Target, a bacterial Activator of Hsp90 ATPase homologue 1/2-like C-terminal domain-containing protein: MNDNVPEVSTTMVVSQMLIRKPVAEVFEAIVNPEITTRFWFSRSSGRLEPGKKVRWDWEMFGVEDTLTVNEYEENARLLIEWESDPTLVEWQFESRDADSTLVTVLNWGFLGTCEEVLPHTVASKGGYTIVLAGLKAWLEFGIELNLIRDQFPDGCPD

Starting design, a 64-residue minibinder: MSEEELFESRLEVLERLREKVKERRERGEKVGLANPNSPAFRFFAYLFFGGNPEAAEAYFARFR

The two are predicted to dock like this:
Amino acid sequence: MNDNVPEVSTTMVVSQMLIRKPVAEVFEAIVNPEITTRFWFSRSSGRLEPGKKVRWDWEMFGVEDTLTVNEYEENARLLIEWESDPTLVEWQFESRDADSTLVTVLNWGFLGTCEEVLPHTVASKGGYTIVLAGLKAWLEFGIELNLIRDQFPDGCPD
Amino acid sequence: MSEEELFESRLEVLERLREKVKERRERGEKVGLANPNSPAFRFFAYLFFGGNPEAAEAYFARFR
Repeated sequence: MNDNVPEVSTTMVVSQMLIRKPVAEVFEAIVNPEITTRFWFSRSSGRLEPGKKVRWDWEMFGVEDTLTVNEYEENARLLIEWESDPTLVEWQFESRDADSTLVTVLNWGFLGTCEEVLPHTVASKGGYTIVLAGLKAWLEFGIELNLIRDQFPDGCPD
Repeated sequence: MSEEELFESRLEVLERLREKVKERRERGEKVGLANPNSPAFRFFAYLFFGGNPEAAEAYFARFR
């Protein structure tokens, strides 16, 4: 049943992918926009750094948001806070051996009842899974799949 | 950090986020899916309403 008082949902969306590259290389791909723009957003105001506020642009859709790097553990963990969509995104990087890393992305802090946040959680699961797939293709094979753009080939209005 | 400590840390982060959002909304800001310019709203509108933001806004309005 719907609650009569909106609150923060307890839902945590988890997306995970084994990337067959060393942990330092995988971590760098997330914090360095020279790499991240190969598979995700198209423009960044800078690297992810502890406490830094960074703007990302998805120019192909005419949208942008700002994030804050709340926690930064090199080669291990990031906690990101989105400004416009104020959820939290936690990145975990676990070295499985010298040449593979298990990446886990946790999205949480959705505002609203379970019913209200459901569509947002579905979008999160799909979105971060596609981001991880693009990361894997780029790092392991050097291939830009354009997954973000091609998921919506008609695009947003320009 | 123990599992208990990690759980408590995330609860503290959530409480801080809730207070930030409350303050922003009290100032009149549209936050999250209430903001039609947010990436989440735009991507959601495309996924579920064929890129029709008016339909998406109408849907979310039922929950505000």

The binder's first helix lies across target Leu79, Leu88 and Trp108. Its second helix meets an aromatic patch (target Trp58, Phe61 and Phe152) beside the acidic target Asp65 and Asp85, and its third rests against the target helix carrying Glu115 and Pro119. Below, residues belong to the binder unless marked as the target's. All structures, and the effect of every mutation, are inferred from computation rather than measured.

## Variant 1

Problem: Is predicted binding diminished in the p.Ala40Ser variant?

Solution: No, it is about the same. Ala40, in the second helix, touches target Asp85 and His120. Serine keeps the histidine contact and hydrogen-bonds to the aspartate, while Arg24 stops packing against target Glu83. The new bond may only repay the cost of taking a hydroxyl out of water. The starting design remains the running best.

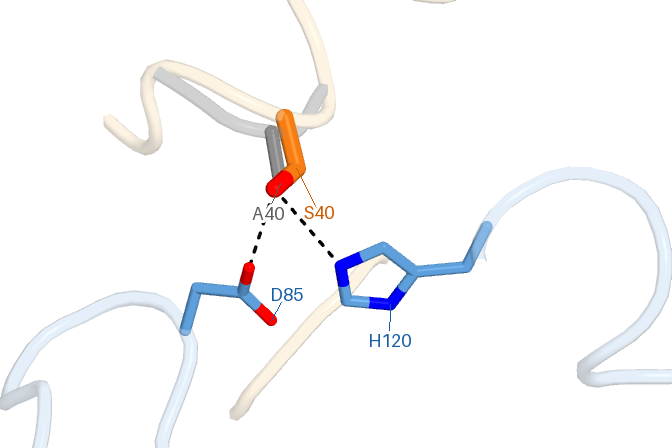
The p.Ala40Ser mutation, with the old side chain gray, the new one orange, and target Asp85 and His120 blue. Dashes in these pictures mark polar contacts in a single prediction; the text goes by what most predictions agree on, which may be fewer bonds.

## Variant 2

Problem: Do p.Val31Ser, p.Leu47Met and p.Phe63Lys make a better or a worse predicted binder?

Solution: A worse one, so they are dropped. Val31, in the loop after the first helix, rests on target Pro86, Leu47 on target Ala123 and Phe152, and Phe63 on target Glu115 and Glu116. The variant cannot be placed reliably, so lost hydrophobic packing is only a possible cause.

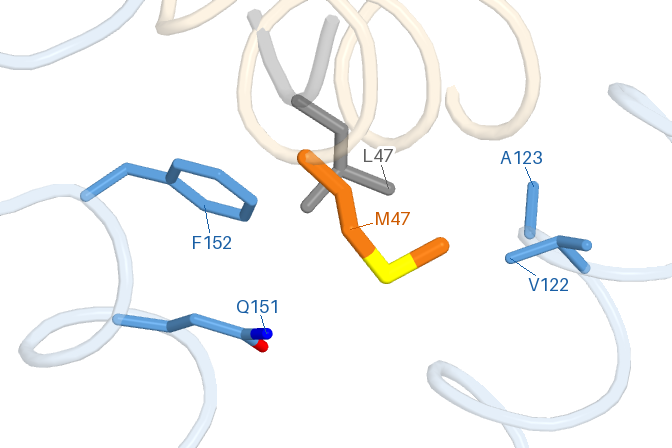
The p.Leu47Met mutation beside target Val122, Ala123, Gln151 and Phe152.

## Variant 3

Problem: What do p.Val13Gln, p.Pro39Leu and p.Leu47Gln do to predicted affinity?

Solution: They raise it, giving a new running best. Gln13 trades valine's contacts with target Leu88 and Trp108 for a hydrogen bond to target Asn70. Pro39 touches only target Asp65, whereas leucine also reaches target Trp58 and Val63. Gln47 keeps the old leucine's partners. Fuller packing at position 39 may help, but no mutation is tested alone.

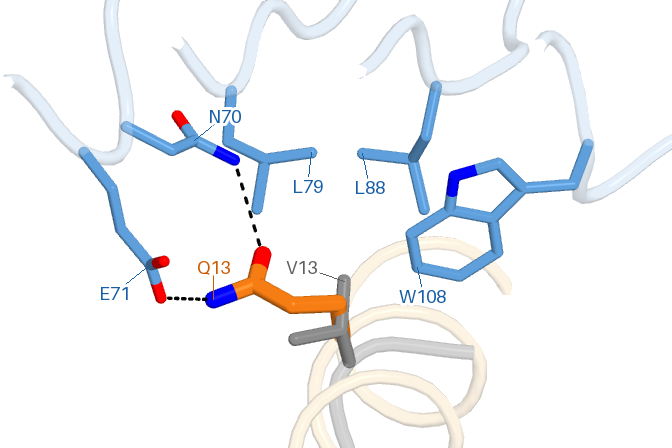
The p.Val13Gln mutation among target Asn70, Leu79, Leu88 and Trp108.

## Variant 4

Problem: Is the variant with p.Arg18Phe and p.Arg25Tyr predicted to be the better binder?

Solution: No, it is predicted worse and set aside. In the first helix, Arg18 lies against target Pro6 and Val8 and hydrogen-bonds to that proline's backbone, while Arg25 only grazes the target. Phenylalanine cannot make that bond, a plausible cost, though the new geometry is uncertain.

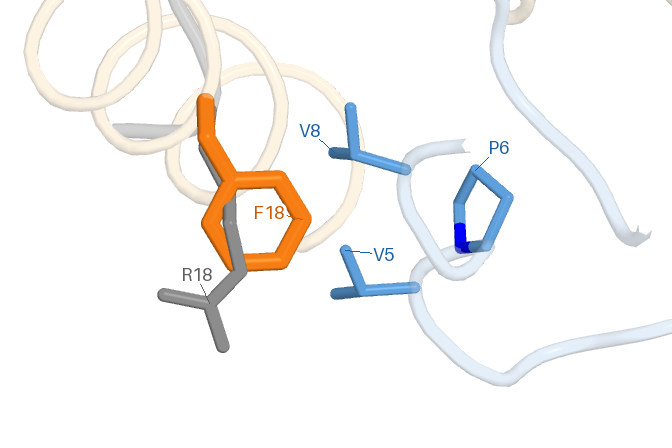
The p.Arg18Phe mutation near target Val5, Pro6 and Val8.

## Variant 5

Problem: With p.Arg24Lys, p.Leu39Trp and p.Arg42Leu, does the binder gain or lose predicted affinity?

Solution: It loses predicted affinity, and the running best stands. Arg24 bonds to the backbone of target Glu83, and Leu39 and Arg42 both touch target Val63. Tryptophan may be too bulky, or lysine too short for the backbone bond, but there is no dependable model to decide.

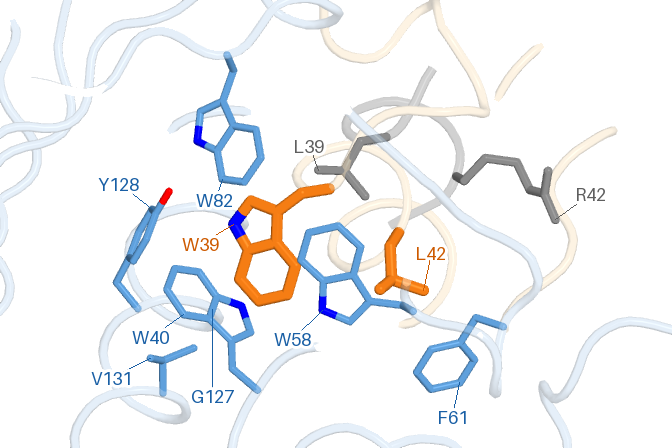
The p.Leu39Trp and p.Arg42Leu mutations with target Trp40, Trp58, Phe61 and Trp82.

## Variant 6

Problem: Is modelled binding diminished by p.Leu6Ile?

Solution: No, it is comparable, and the mutation is not kept. Leu6 only brushes target Arg77 and Glu90, and isoleucine makes no lasting contact. Phe48 also loses touch with target Val122. Position 6 seems too peripheral for so mild a swap to matter.

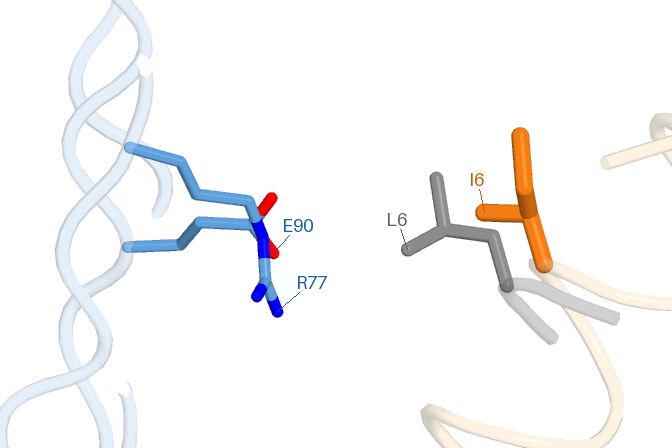
The p.Leu6Ile mutation near target Arg77 and Glu90.

## Variant 7

Problem: Would you expect a better or a worse binder from p.Leu6Thr with p.Gln47Met?

Solution: A worse one is predicted, so both are dropped. Thr6 has no stable partner, and Met47 meets target Ala123 and Phe152 just as glutamine does. Elsewhere, Phe43 gains target Phe152, while Arg10 loses target Met12 and Phe60 loses target Pro119. These shifts do not clearly explain the result.

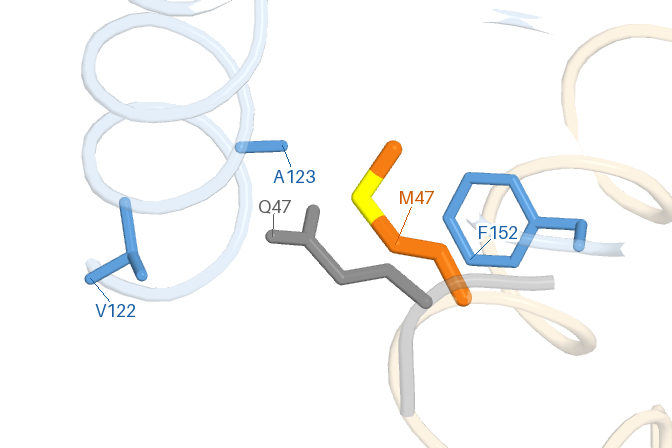
The p.Gln47Met mutation beside target Val122, Ala123 and Phe152.

## Variant 8

Problem: What happens to computed affinity with p.Leu14Trp, p.Val21Tyr and p.Phe63His?

Solution: It falls, and the running best stays. Leu14 fits against target Val8, Trp108 and Gly109, and Val21 against target Pro6, Pro86 and Leu111. Large rings may crowd this face of the first helix, while histidine alters the ring beside target Glu115 and Glu116. The new contacts cannot be established.

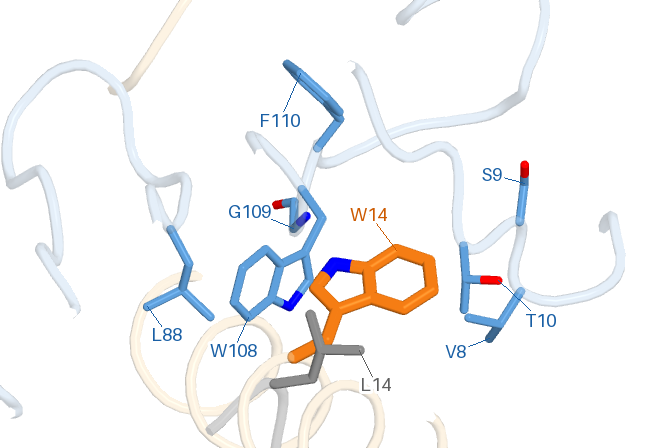
The p.Leu14Trp mutation among target Val8, Leu88, Trp108 and Gly109.

## Variant 9

Problem: Are p.Leu17Tyr and p.Leu39Val predicted to give the better binder?

Solution: No, a far worse one, which is discarded. Leu17 nestles among target Glu81, Pro86, Thr87 and Leu88, where tyrosine may not fit. Valine at position 39 may fall short of target Trp58 and Val63. Both ideas are inferences, since no convincing complex emerges.

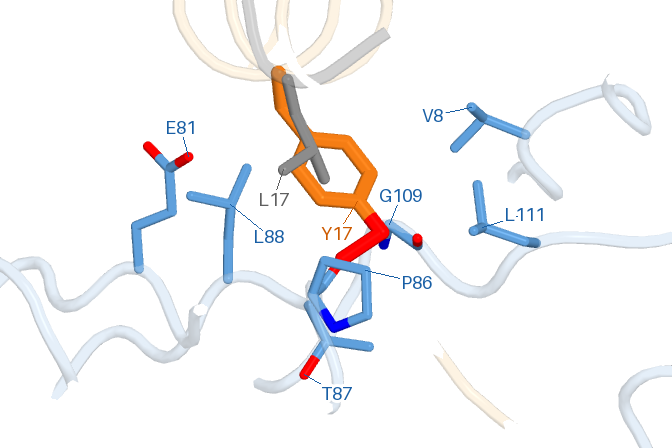
The p.Leu17Tyr mutation among target Glu81, Pro86, Thr87 and Leu88.

## Variant 10

Problem: Is predicted affinity gained or lost with p.Gln13Phe, p.Lys22Ala and p.Leu39Lys?

Solution: It is gained, and all three join the running best. Phe13 gives up glutamine's hydrogen bond but spreads over target Asn70, Glu71, Leu79 and Leu88. Ala22 largely withdraws from target Asn4 and Val5. Lys39 keeps leucine's partners, adds target Trp82, and forms salt bridges with target Asp65 and Asp85. A hydrocarbon stem with a positive tip seems well suited to this aromatic, acidic pocket, although the credit cannot be divided.

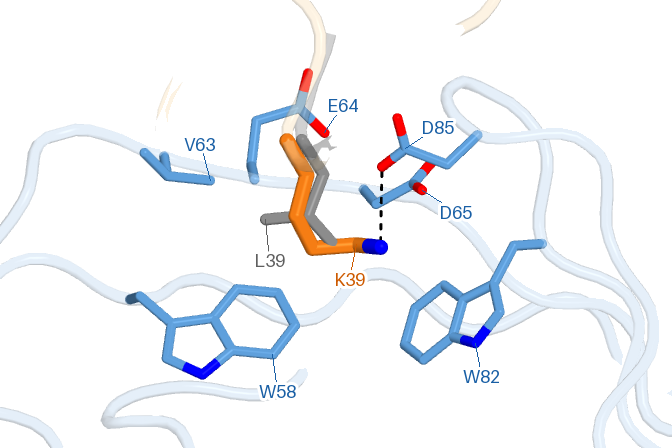
The p.Leu39Lys mutation among target Trp58, Val63, Asp65, Trp82 and Asp85.

## Variant 11

Problem: Is predicted binding diminished by p.Arg10Val, p.Arg18Asp and p.Phe43Trp?

Solution: Yes, greatly, and none is kept. Valine cannot reproduce Arg10's salt bridge to target Glu90, nor aspartate Arg18's bond to the backbone of target Pro6. Tryptophan enlarges a ring already against target Trp58 and Phe61. With the complex unresolved, any of these could be responsible.

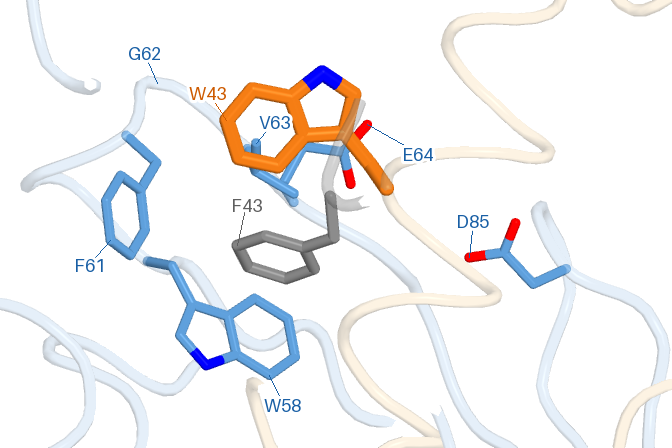
The p.Phe43Trp mutation, laid onto the earlier design's pose, near target Trp58, Phe61 and Val63.

## Variant 12

Problem: Do p.Arg10Val, p.Phe13Val and p.Arg25Tyr make this a better or a worse predicted binder?

Solution: A far worse one, leaving the running best unchanged. The charge that pairs with target Glu90 goes again, along with the ring covering target Leu79 and Leu88, while Arg25 has little contact to lose. Shrinking neighbouring side chains may loosen the first helix, though no trustworthy structure shows this.

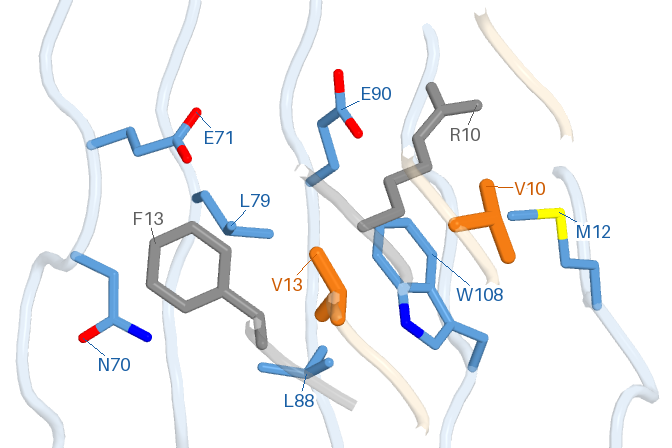
The p.Phe13Val and p.Arg10Val mutations with target Leu79, Leu88, Glu90 and Trp108.

## Variant 13

Problem: What do p.Leu6Tyr, p.Arg10Val and p.Phe44Leu do to expected affinity?

Solution: They lower it and are dropped. Tyr6 hydrogen-bonds to target Glu90, while Val10 keeps target Trp108 but loses the salt bridge. Leu44 adds target His120 and Ala123 to the contact with target Pro119, and packing shifts along the first helix. A neutral hydrogen bond may be a poor substitute for the charge pair.

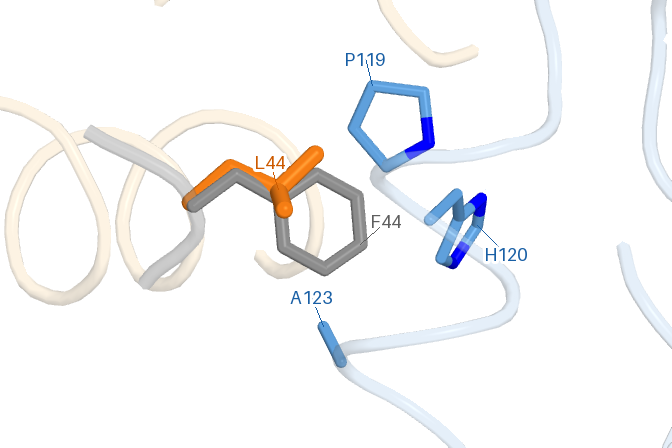
The p.Phe44Leu mutation beside target Pro119, His120 and Ala123.

## Variant 14

Problem: Is the variant with p.Ala40Ser and p.Phe44Ala predicted to bind better?

Solution: Yes, and it becomes the running best. Ser40 stays against target Asp85 and His120, without alanine's backbone hydrogen bond, and Ala44 still touches target Pro119. Arg42, Phe48 and Phe49 gain contacts with target Cys156, Leu118 and Pro119, respectively. Removing the ring may let its neighbours settle closer. Serine alone makes little difference in variant 1, but its surroundings have since changed, so it may contribute here.

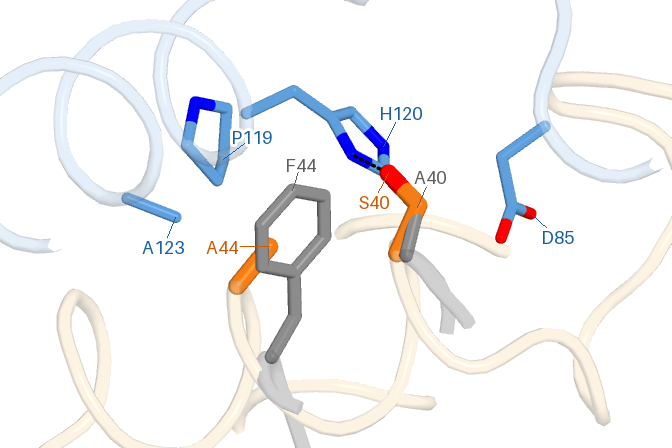
The p.Ala40Ser and p.Phe44Ala mutations with target Asp85, Pro119, His120 and Ala123.

## Variant 15

Problem: Does the binder gain or lose modelled affinity with p.Arg10Lys and p.Phe43Ser?

Solution: It loses a great deal, so neither is kept. Lysine retains the charge but may not reach target Glu90 as arginine does, and serine cannot replace a ring against target Phe61. The variant's placement is too uncertain to separate these effects.

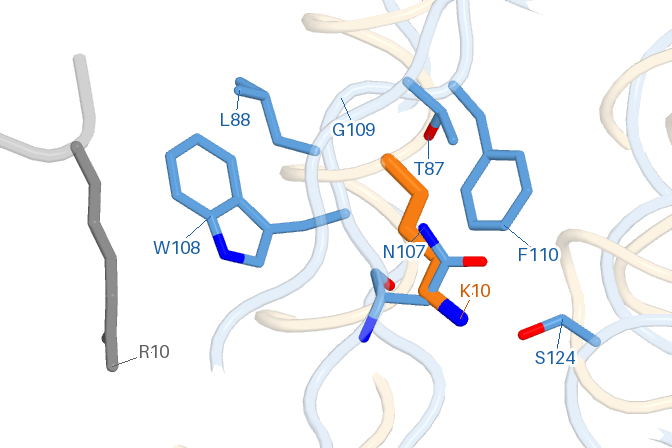
The p.Arg10Lys mutation, laid onto the earlier design's pose, with target Leu88, Trp108 and Gly109.

## Variant 16

Problem: Is computed binding diminished by p.Arg10Met, p.Tyr46Met and p.Tyr59Glu?

Solution: Yes, sharply, and the running best holds. Besides Arg10's charge, the variant removes Tyr46's ring from target Phe152 and Pro157. It also replaces Tyr59, which lies on target Pro119 and bonds to the backbone of target Glu115. Glutamate might be repelled there, but the new contacts are unknown.

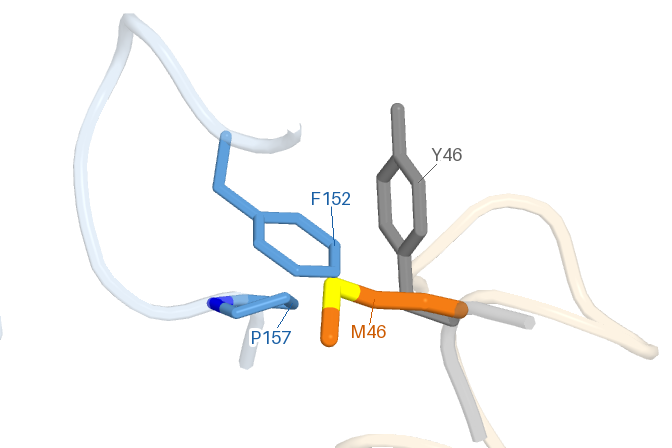
The p.Tyr46Met mutation, laid onto the earlier design's pose, beside target Phe152 and Pro157.

## Variant 17

Problem: Does p.Tyr46Phe make a better or a worse predicted binder?

Solution: A far better one, and the new running best. Tyr46 lies against target Phe152 and Pro157. Without its hydroxyl, the ring meets target Phe61, Phe152 and Gly155. Meanwhile, Leu33 gains target Val117 and Phe48 loses target Leu118. The gain belongs to this lone mutation, probably because a wholly nonpolar ring sits more easily between the target's phenylalanines.

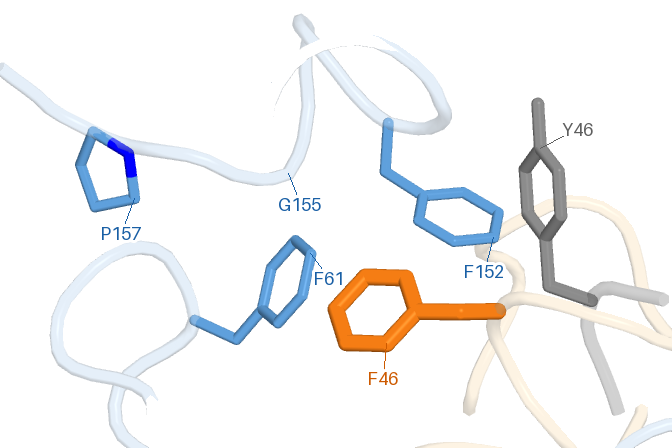
The p.Tyr46Phe mutation among target Phe61, Phe152, Gly155 and Pro157.

## Variant 18

Problem: What does p.Phe48Lys do to predicted affinity?

Solution: It lowers it steeply, so phenylalanine stays. Phe48 covers target Pro119 and Val122, whereas lysine finds no lasting partner. Gly32 gains a backbone bond to target Ser84, but Gln47 loses its hydrogen bond to target Gln151, and Leu33 and Phe49 lose packing. This nonpolar patch apparently offers a charge nothing in exchange for leaving water.

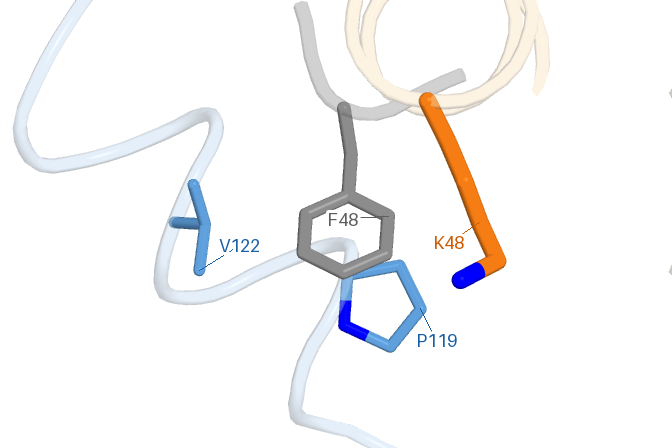
The p.Phe48Lys mutation beside target Pro119 and Val122.

## Variant 19

Problem: Is the variant with p.Ala22Gly, p.Val31Ala and p.Phe63Arg predicted to be the better binder?

Solution: No, it is predicted far worse and is dropped. Ala22 touches target Val5, Val31 target Pro86, and Phe63 target Glu115 and Glu116. Glycine may weaken the helix, alanine offers less surface, and arginine may not replace the ring's packing despite the nearby acids. No reliable complex is available to test these ideas.

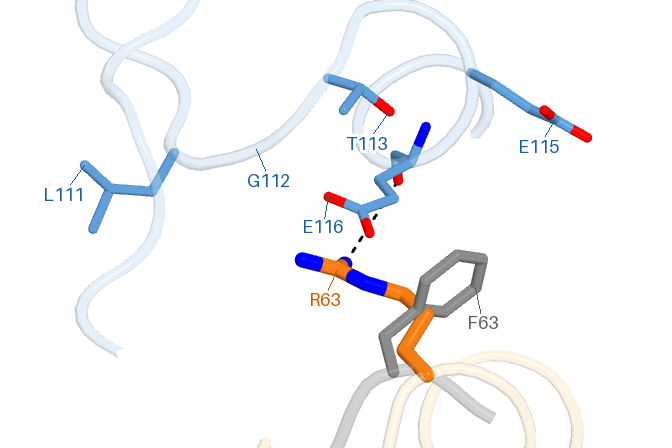
The p.Phe63Arg mutation near target Thr113, Glu115 and Glu116.

## What the predictions favor

The best design overall is variant 17, predicted to bind far better than the start, with a confidently modelled interface. It carries p.Val13Phe, p.Lys22Ala, p.Pro39Lys, p.Ala40Ser, p.Phe44Ala, p.Tyr46Phe and p.Leu47Gln.

Final sequence: MSEEELFESRLEFLERLREKVAERRERGEKVGLANPNSKSFRFAAFQFFGGNPEAAEAYFARFR

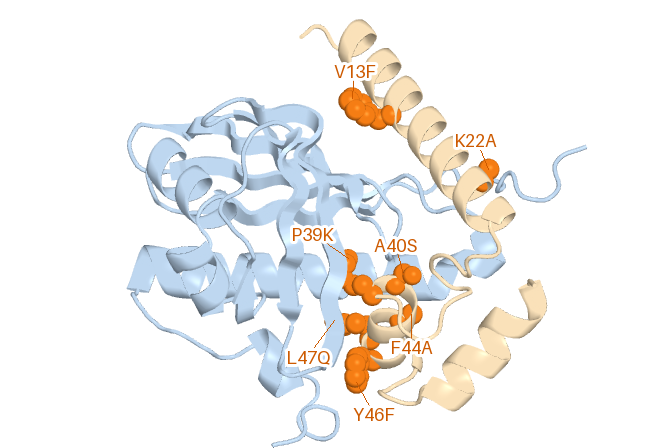
The whole final complex, with the target pale blue, the binder pale orange, and side chains that differ from the start as orange spheres.

The clearest predicted preferences, each from a single mutation, are phenylalanine over tyrosine at position 46, against target Phe61 and Phe152, and phenylalanine over lysine at 48, against target Pro119 and Val122.

The rest comes from combined mutations and is less certain. In the second helix, the predictions favor Lys39 between target Asp65 and Asp85, small residues at 40 and 44, Phe43 on the aromatic patch, and Gln47 near target Gln151. In the first, they favor a hydrophobic face of Phe13, Leu14, Leu17 and Val21, with Arg10 pairing with target Glu90 and Arg18 and Arg24 bonding to the target's backbone. They also favor keeping Val31, Tyr59 and Phe63. They argue against large rings at 14, 17, 21 and 39, against replacing Arg10, and against trading the interface's aromatic side chains for charged ones, even beside acidic target residues.